The binder covers a patch of the target where aromatic side chains lie among lysines and a few acidic residues, spread over short helices, strands and loops. The target is a CENP-V/GFA domain-containing protein from Sordariomycetes fungi, possibly a single domain of it, and the binder is a 67-residue minibinder with three helices.

Target sequence: MSTSTVTETETPQPKPGDSIVWRFNDDPMPKVPQTGGCRCGTVRFHIQHEVLTKQPGFHIPVKMCNCSICGRNGYLMIFPERDEIEWISGKDTLSEYRFATEKNAHKFCGRCGSSVLMDPEGTWKSWAGDVVGLNVRMLDDWDFEDLHLHKKNRKDCDPSKYATQIKAE

Starting binder: GMNKKEIEEMKKEMQKIIGSYFWPADIENFSPEKVKALREFAKRKGMSDEQFDAVMEELREGYRKSQ

Backbone model:
Amino acid sequence: MSTSTVTETETPQPKPGDSIVWRFNDDPMPKVPQTGGCRCGTVRFHIQHEVLTKQPGFHIPVKMCNCSICGRNGYLMIFPERDEIEWISGKDTLSEYRFATEKNAHKFCGRCGSSVLMDPEGTWKSWAGDVVGLNVRMLDDWDFEDLHLHKKNRKDCDPSKYATQIKAE
Amino acid sequence: GMNKKEIEEMKKEMQKIIGSYFWPADIENFSPEKVKALREFAKRKGMSDEQFDAVMEELREGYRKSQ
Repeated sequence: MSTSTVTETETPQPKPGDSIVWRFNDDPMPKVPQTGGCRCGTVRFHIQHEVLTKQPGFHIPVKMCNCSICGRNGYLMIFPERDEIEWISGKDTLSEYRFATEKNAHKFCGRCGSSVLMDPEGTWKSWAGDVVGLNVRMLDDWDFEDLHLHKKNRKDCDPSKYATQIKAE
Repeated sequence: GMNKKEIEEMKKEMQKIIGSYFWPADIENFSPEKVKALREFAKRKGMSDEQFDAVMEELREGYRKSQ
């Protein structure tokens, strides 16, 4: 990875899908209490988070990745900070699955199988904060029509020099 | 430029933006538009370009070590 040259001074190249103007923290959306849990009710939580919406503004997008685990678990992800989630019941009954580096715990209800969250267990702290990946499908009041989806094609992602051929989102 | 405390506070804000608004795993390869947006946010809060570059590299080093 090159660390030397500031590419912004030469010829910045716009990319498809990256034309969004970002104005962070100038207009923060209010965080409101929301509720969620697994299908059988064993696992219940509350979360403080902005309403998920397509309305105009600088809203947090819901991330939809098609890699093997995300596709199979049906993840529609937001990444709240750990302390924004209050576990009401059943946290200790979550089962987990790990693969590859085993640093990410994919947690699901051991009774009904609902995929609840992916927990990186603090390993993202130094660069993205102490967040968890919460599956929006577990929120009590969600609707496909209200989600600002940001899709990512990771079916063939290669961490080497050649990334997957992601044309558009 | 920012003092040491202000830099640490801004770093935490940048981490929140990366963790919630961006794809966090893309930190090595953010588009120029995303880097520009982060830089403009930091500049509005008083961070110099040199300070921004240093913080951004620090965050990328944290990512590399976590891999």

Nothing here is measured: the structures are computed, and the effect of each change is inferred from how a prediction model rates the interface. Each round alters the parent, meaning the best design so far, and is compared with it. All changes are in the binder.

What does K36I/R39Y/R64E, spread over helices 2 and 3, do to the starting design?

Prediction: The variant ranks far worse, and the model cannot place it reliably. None of these positions has a steady target contact in the parent. Replacing three positive side chains may upset the binder's charge balance or fold, but the contacts offer no explanation.

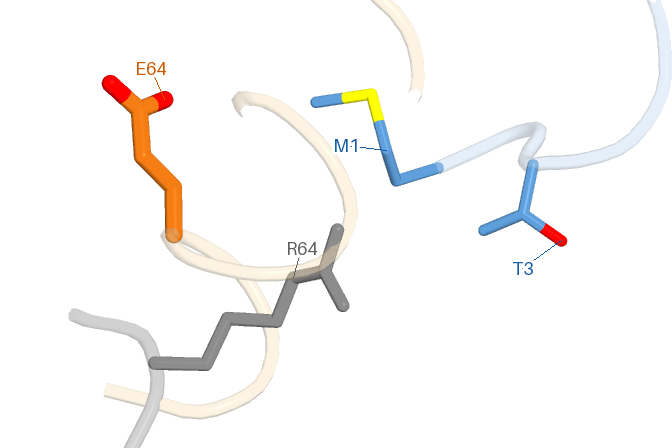
R64E near target M1 and T3, with the variant laid onto the parent's pose; in close-ups the old side chain is gray, the new one orange and the target's residues blue. These views use one predicted model apiece and draw its polar contacts as dashes; the discussion ignores those that don't recur across predictions.

How does F22W/E33S/R44Q, in the loop after helix 1 and in helix 2, compare?

Prediction: Predicted affinity falls. Binder F22 lies against target W22 and F24, whereas the larger tryptophan keeps only F24 and makes a backbone hydrogen bond to target K63. Binder S33 grazes the target much as E33 did, and Q44 gains a hydrogen bond to target N25. Binder Y21 also leaves target F24, so the new polar contacts may not repay the lost aromatic packing.

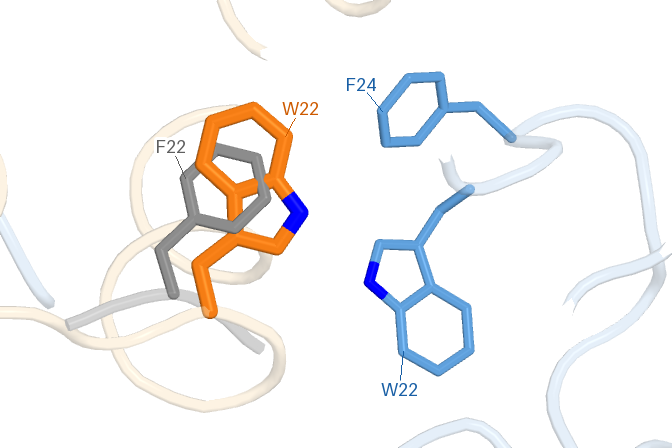
F22W beside target W22 and F24.

What follows from I17R/N29Q/V35G?

Prediction: The set is predicted to weaken binding. In helix 1, binder R17 still rests on target F24, as isoleucine did, and adds a hydrogen bond to the backbone of target N25. Binder Q29, in the loop, newly reaches target K152 with a hydrogen bond. Position 35 has no steady contact either way, but glycine tends to destabilize helices, so the cost could lie within helix 2.

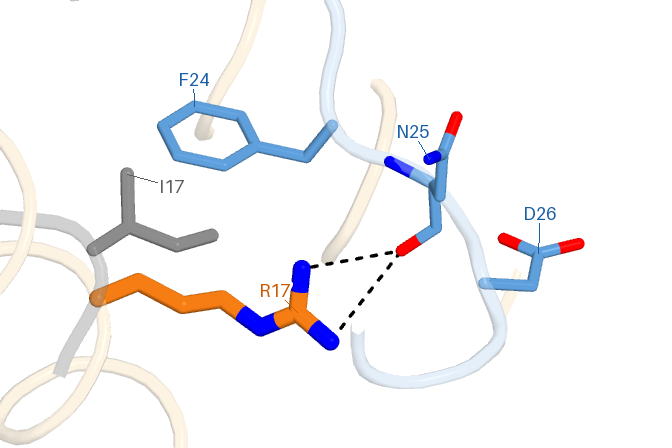
I17R with target F24, N25 and D26.

What about I17E/Y21H in helix 1, together with R39N?

Prediction: Predicted affinity decreases sharply, and no trustworthy pose remains. In the parent, binder I17 touches target F24, while Y21 nestles among target W22, F24, H59 and I60. A charged glutamate and a smaller, more polar histidine probably suit this largely hydrophobic patch poorly. Binder R39 has no steady contact, though its replacement may contribute too.

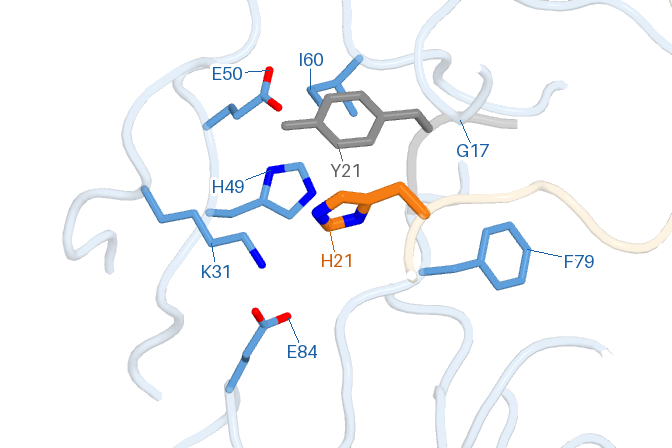
Y21H, with target residues including H49, I60 and F79.

How does helix 1 respond to K16L/I17A/S20A?

Prediction: The combination is predicted to be harmless, with no clear gain. Binder L16 packs against target E81, which lysine only brushed. Binder A17 still meets target F24, and A20 keeps the hydrogen bond to target K63, as a backbone bond needs no serine hydroxyl. Binder L38 also joins target F24, perhaps making up for the smaller residue at 17. The parent stays.

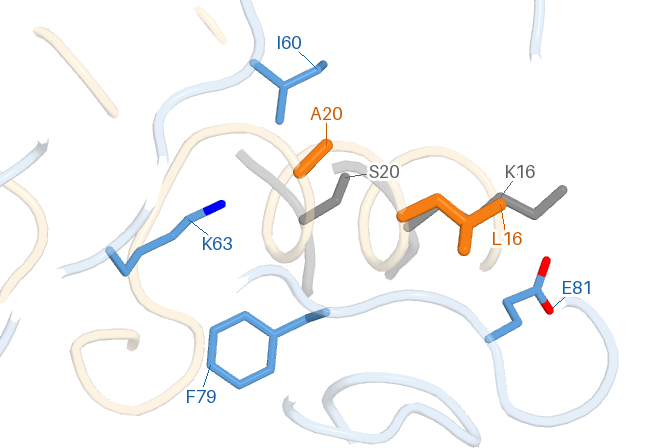
S20A and K16L with target I60, K63, F79 and E81.

What happens with G19A/R39P/L59E, one change in each helix?

Prediction: This variant ranks much worse and has no dependable pose. Binder G19 only skims target F79 and A128, and alanine adds little bulk there. Likelier causes are the proline, which can break helix 2, and the charge replacing binder L59, which lies against target W127. This round cannot separate them.

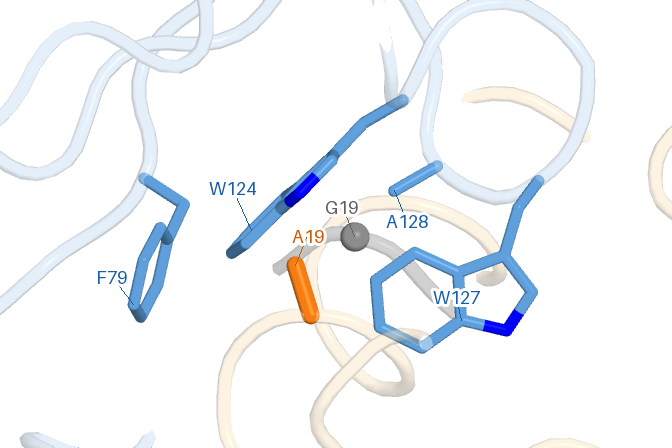
G19A near target F79, W124, W127 and A128.

What does G19F do alone?

Prediction: It is predicted to be harmful. Where glycine made little contact, the ring packs against target F79, W124, W127 and A128, and its backbone bonds to target K63. However, the pose shifts, and binder Y21 loses target I60 while binder I27 loses target W127. A rigid ring here seems to fit only at the expense of contacts elsewhere.

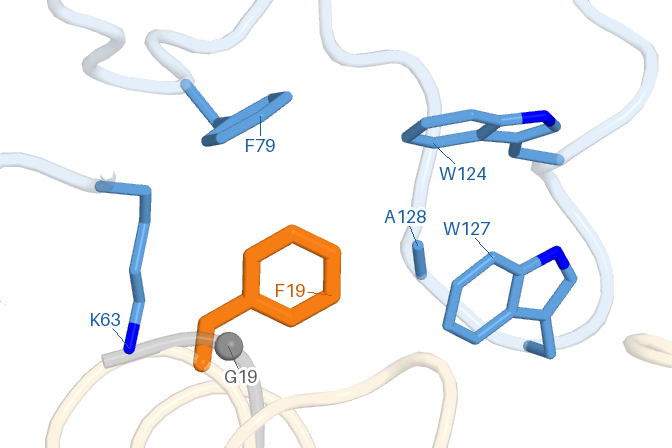
G19F among target K63, F79, W124, W127 and A128, with the old binder laid onto the new pose.

Does P32R, in helix 2, make a difference?

Prediction: The design ranks worse. Neither proline nor arginine holds a steady target contact. Binder D26 gains packing on target K152 and binder Y21 loses target H59, which hardly explains the result. Proline often suits the first turn of a helix, so the effect may come through the binder's own shape.

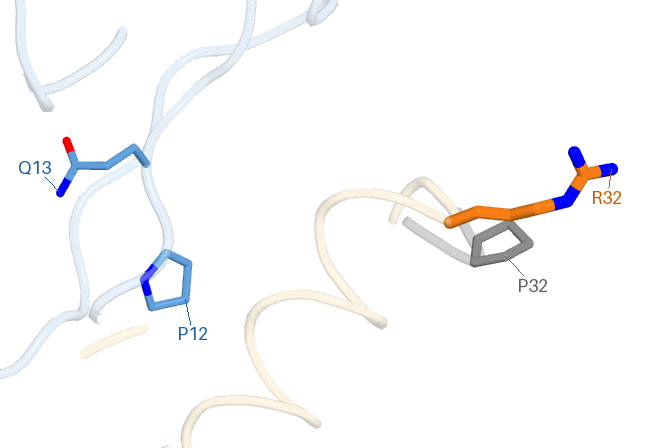
P32R with target P12 and Q13.

And P24I, in the loop after helix 1?

Prediction: Predicted affinity decreases. Binder P24 sits against target W124 and W127, and isoleucine keeps both and adds F79. Yet the binder moves: its S20 loses the backbone bond to target K63, its Y21 leaves target H59, and its W23 leaves target C65. Proline's rigidity probably holds this loop in a shape that serves its neighbours.

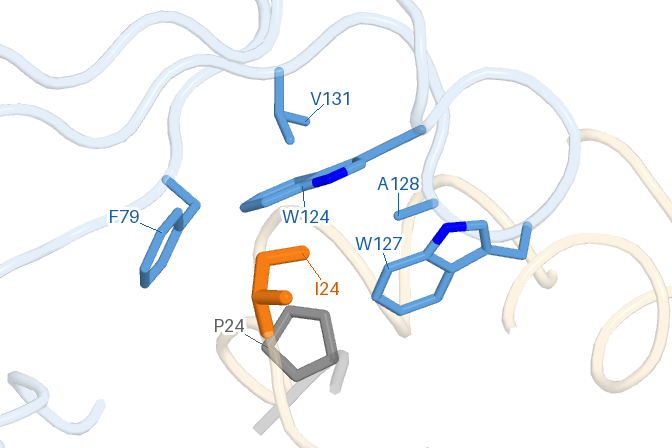
P24I with target F79, W124, W127, A128 and V131.

What is the effect of G62F in helix 3?

Prediction: The change is predicted to weaken binding greatly, leaving the binder's placement uncertain. Binder G62 lightly touches target S126 and W127. With no side chain, glycine may let the helix approach this target loop closely, and a phenyl ring would probably collide with it.

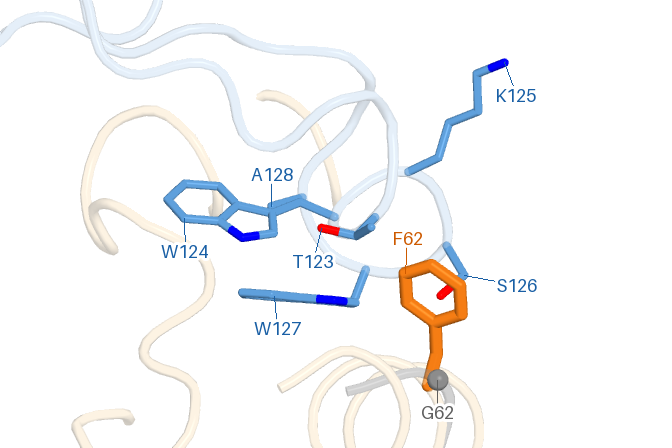
G62F beside target residues T123 to A128, with the variant laid onto the parent's pose.

How does R39K, in helix 2, fare?

Prediction: Predicted affinity is essentially unchanged, and the parent is kept. Neither side chain makes a lasting target contact, and both are positive and comfortable in a helix. Arginine itself is dispensable here, though this does not clear the less conservative tyrosine, asparagine and proline tried earlier.

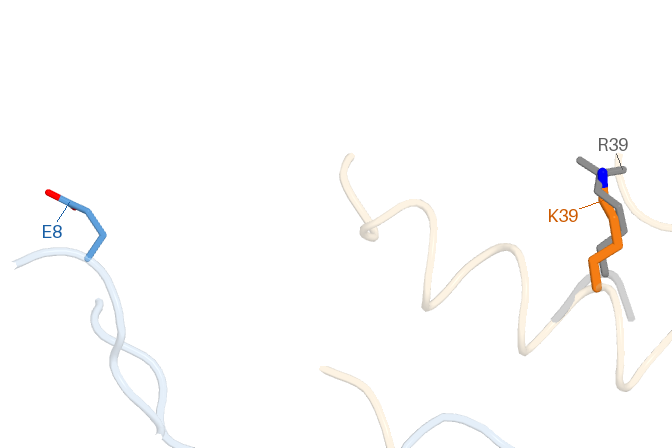
R39K with target E8.

What comes of I27M/E33S/L59V?

Prediction: The variant ranks worse. Binder M27 in the loop and V59 in helix 3 both stay on target W127, like the residues they replace, and S33 remains marginal. Elsewhere, binder K16 gains a salt bridge to target E81, but binder F22 comes off target W22 and F24, and binder S20 loses its bond to target K63. Those losses plausibly outweigh the gains.

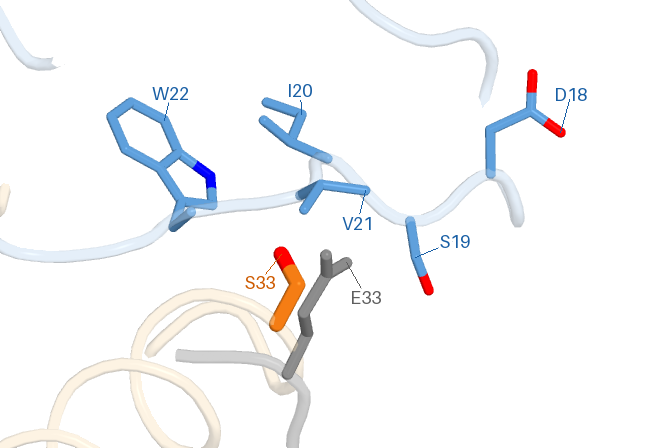
E33S near target residues D18 to W22.

What does G19R do alone?

Prediction: Predicted affinity rises, and this variant becomes the parent. In place of glycine's faint contact, binder R19 packs against target F79 and V131, hydrogen bonds to the backbones of target F79 and A128, and forms a salt bridge with target E81. Its own backbone bonds to target K63. Arginine's flexible stem and charged tip appear to suit a hydrophobic site with a polar rim, even though binder Y21 loses target H59 and binder I27 loses target W127.

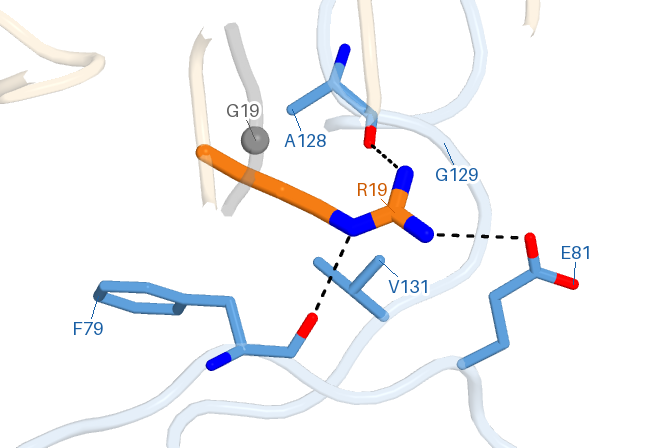
G19R with target F79, E81, A128, G129 and V131.

How does R19I/S20N/F41K compare with this parent?

Prediction: The set is predicted to strengthen binding, and all three changes are carried forward. Binder I19 gives up arginine's polar bonds and packs against target F79, W124, W127 and A128. Binder K16 now pairs with target E81 and no longer sits near the like charge of target K31. Binder N20 lacks serine's backbone bond to target K63, while K41 in helix 2 lies on target F24 as phenylalanine did. Compact hydrophobic filling at 19 is an appealing explanation, but no variant isolates it.

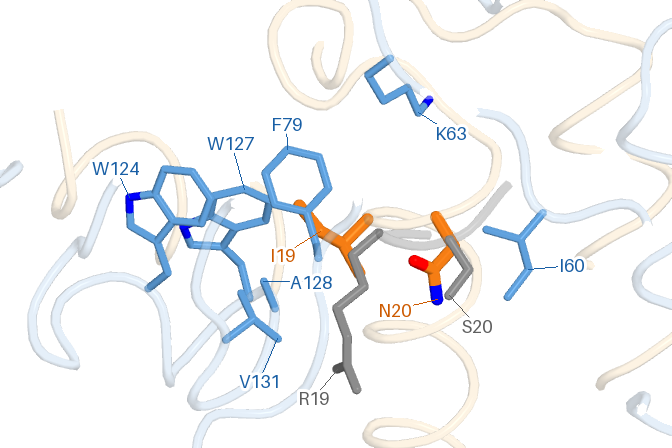
R19I and S20N with target residues including K63, F79, W124 and W127.

Where does W23L/R44Y/G62T lead?

Prediction: Predicted affinity falls steeply. Binder W23, in the loop, lies across target K63, C65, H150, K151 and K152 and hydrogen bonds to H150. Leucine cannot make that side-chain bond and also loses C65 and K151. Binder Y44 finds target Q13 and W22, and T62 presses on target S126 where glycine barely reached. The pose shifts and the K16 salt bridge to target E81 breaks. Both the missing indole and crowding at 62 could be responsible.

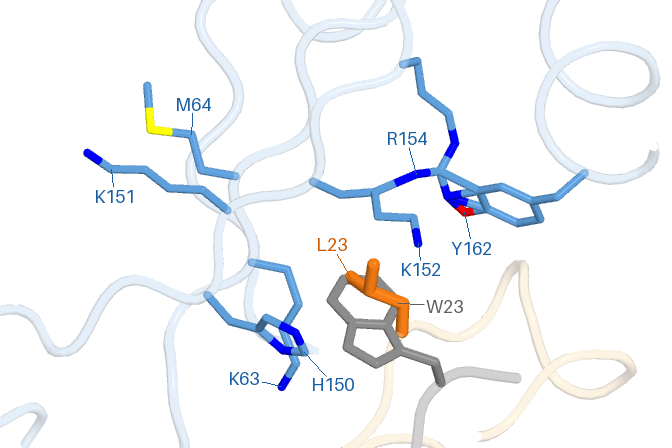
W23L with target residues including K63, H150, K151 and K152.

What does K11N/I17F/I19L do in helix 1?

Prediction: These changes are predicted to be harmful. Binder N11 drops lysine's slight touch on target S126, F17 stays on target F24, and L19 trades target W124 for V131. Binder Q15 loses its bonds to the backbones of target K125 and S126, finding G129 instead, and binder Y21 leaves target F24. Side chains of similar chemistry but different shape may seat the helix less well.

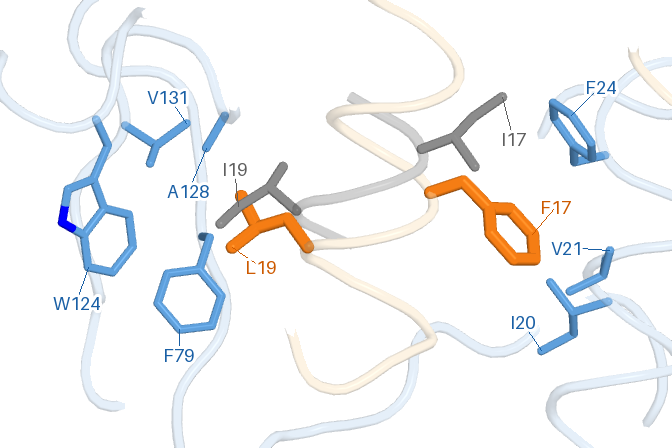
I19L and I17F with target residues including F24, F79, W124 and V131.

The best design overall comes from the R19I/S20N/F41K round and differs from the start by G19I/S20N/F41K. It ranks far better than the start, and its interface is predicted with confidence.

Final binder: GMNKKEIEEMKKEMQKIIINYFWPADIENFSPEKVKALREKAKRKGMSDEQFDAVMEELREGYRKSQ

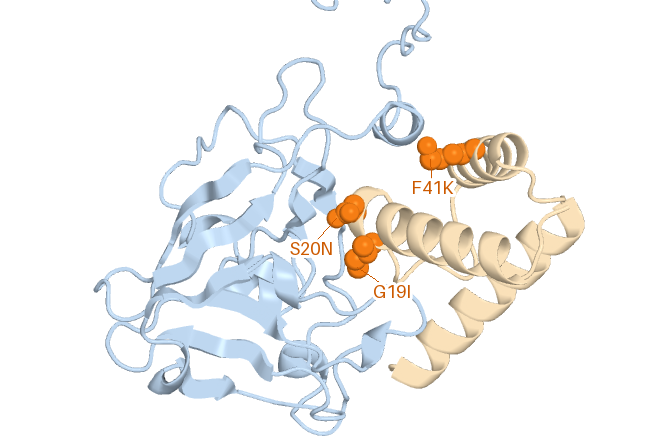
The whole final complex, with the target pale blue, the binder pale orange and the side chains that differ from the start as orange spheres.

For this target, the predictions favor a binder whose interface centres on the end of helix 1 and the following loop. At binder position 19 they favor isoleucine against target F79, W124 and W127, with arginine also improving on glycine. They favor keeping aromatic Y21 and F22 by target F24, tryptophan at 23 along the target's H150 to K152 strand, and proline at 24 beside target W127. Around this core, binder Q15 bonds to the backbones of target K125 and S126, binder K16 and D26 pair with target E81 and K152, and binder Y63 packs on target W127, although Q15, D26 and Y63 are never varied.

The predictions disfavor phenylalanine at 19, bulk at 62 and replacing proline with isoleucine at 24 or arginine at 32. Less certainly, since these come only in combinations, they argue against acidic residues at 17 or 59 and helix-breaking residues within helix 2. Added contacts deserve caution when they displace the packing already in place.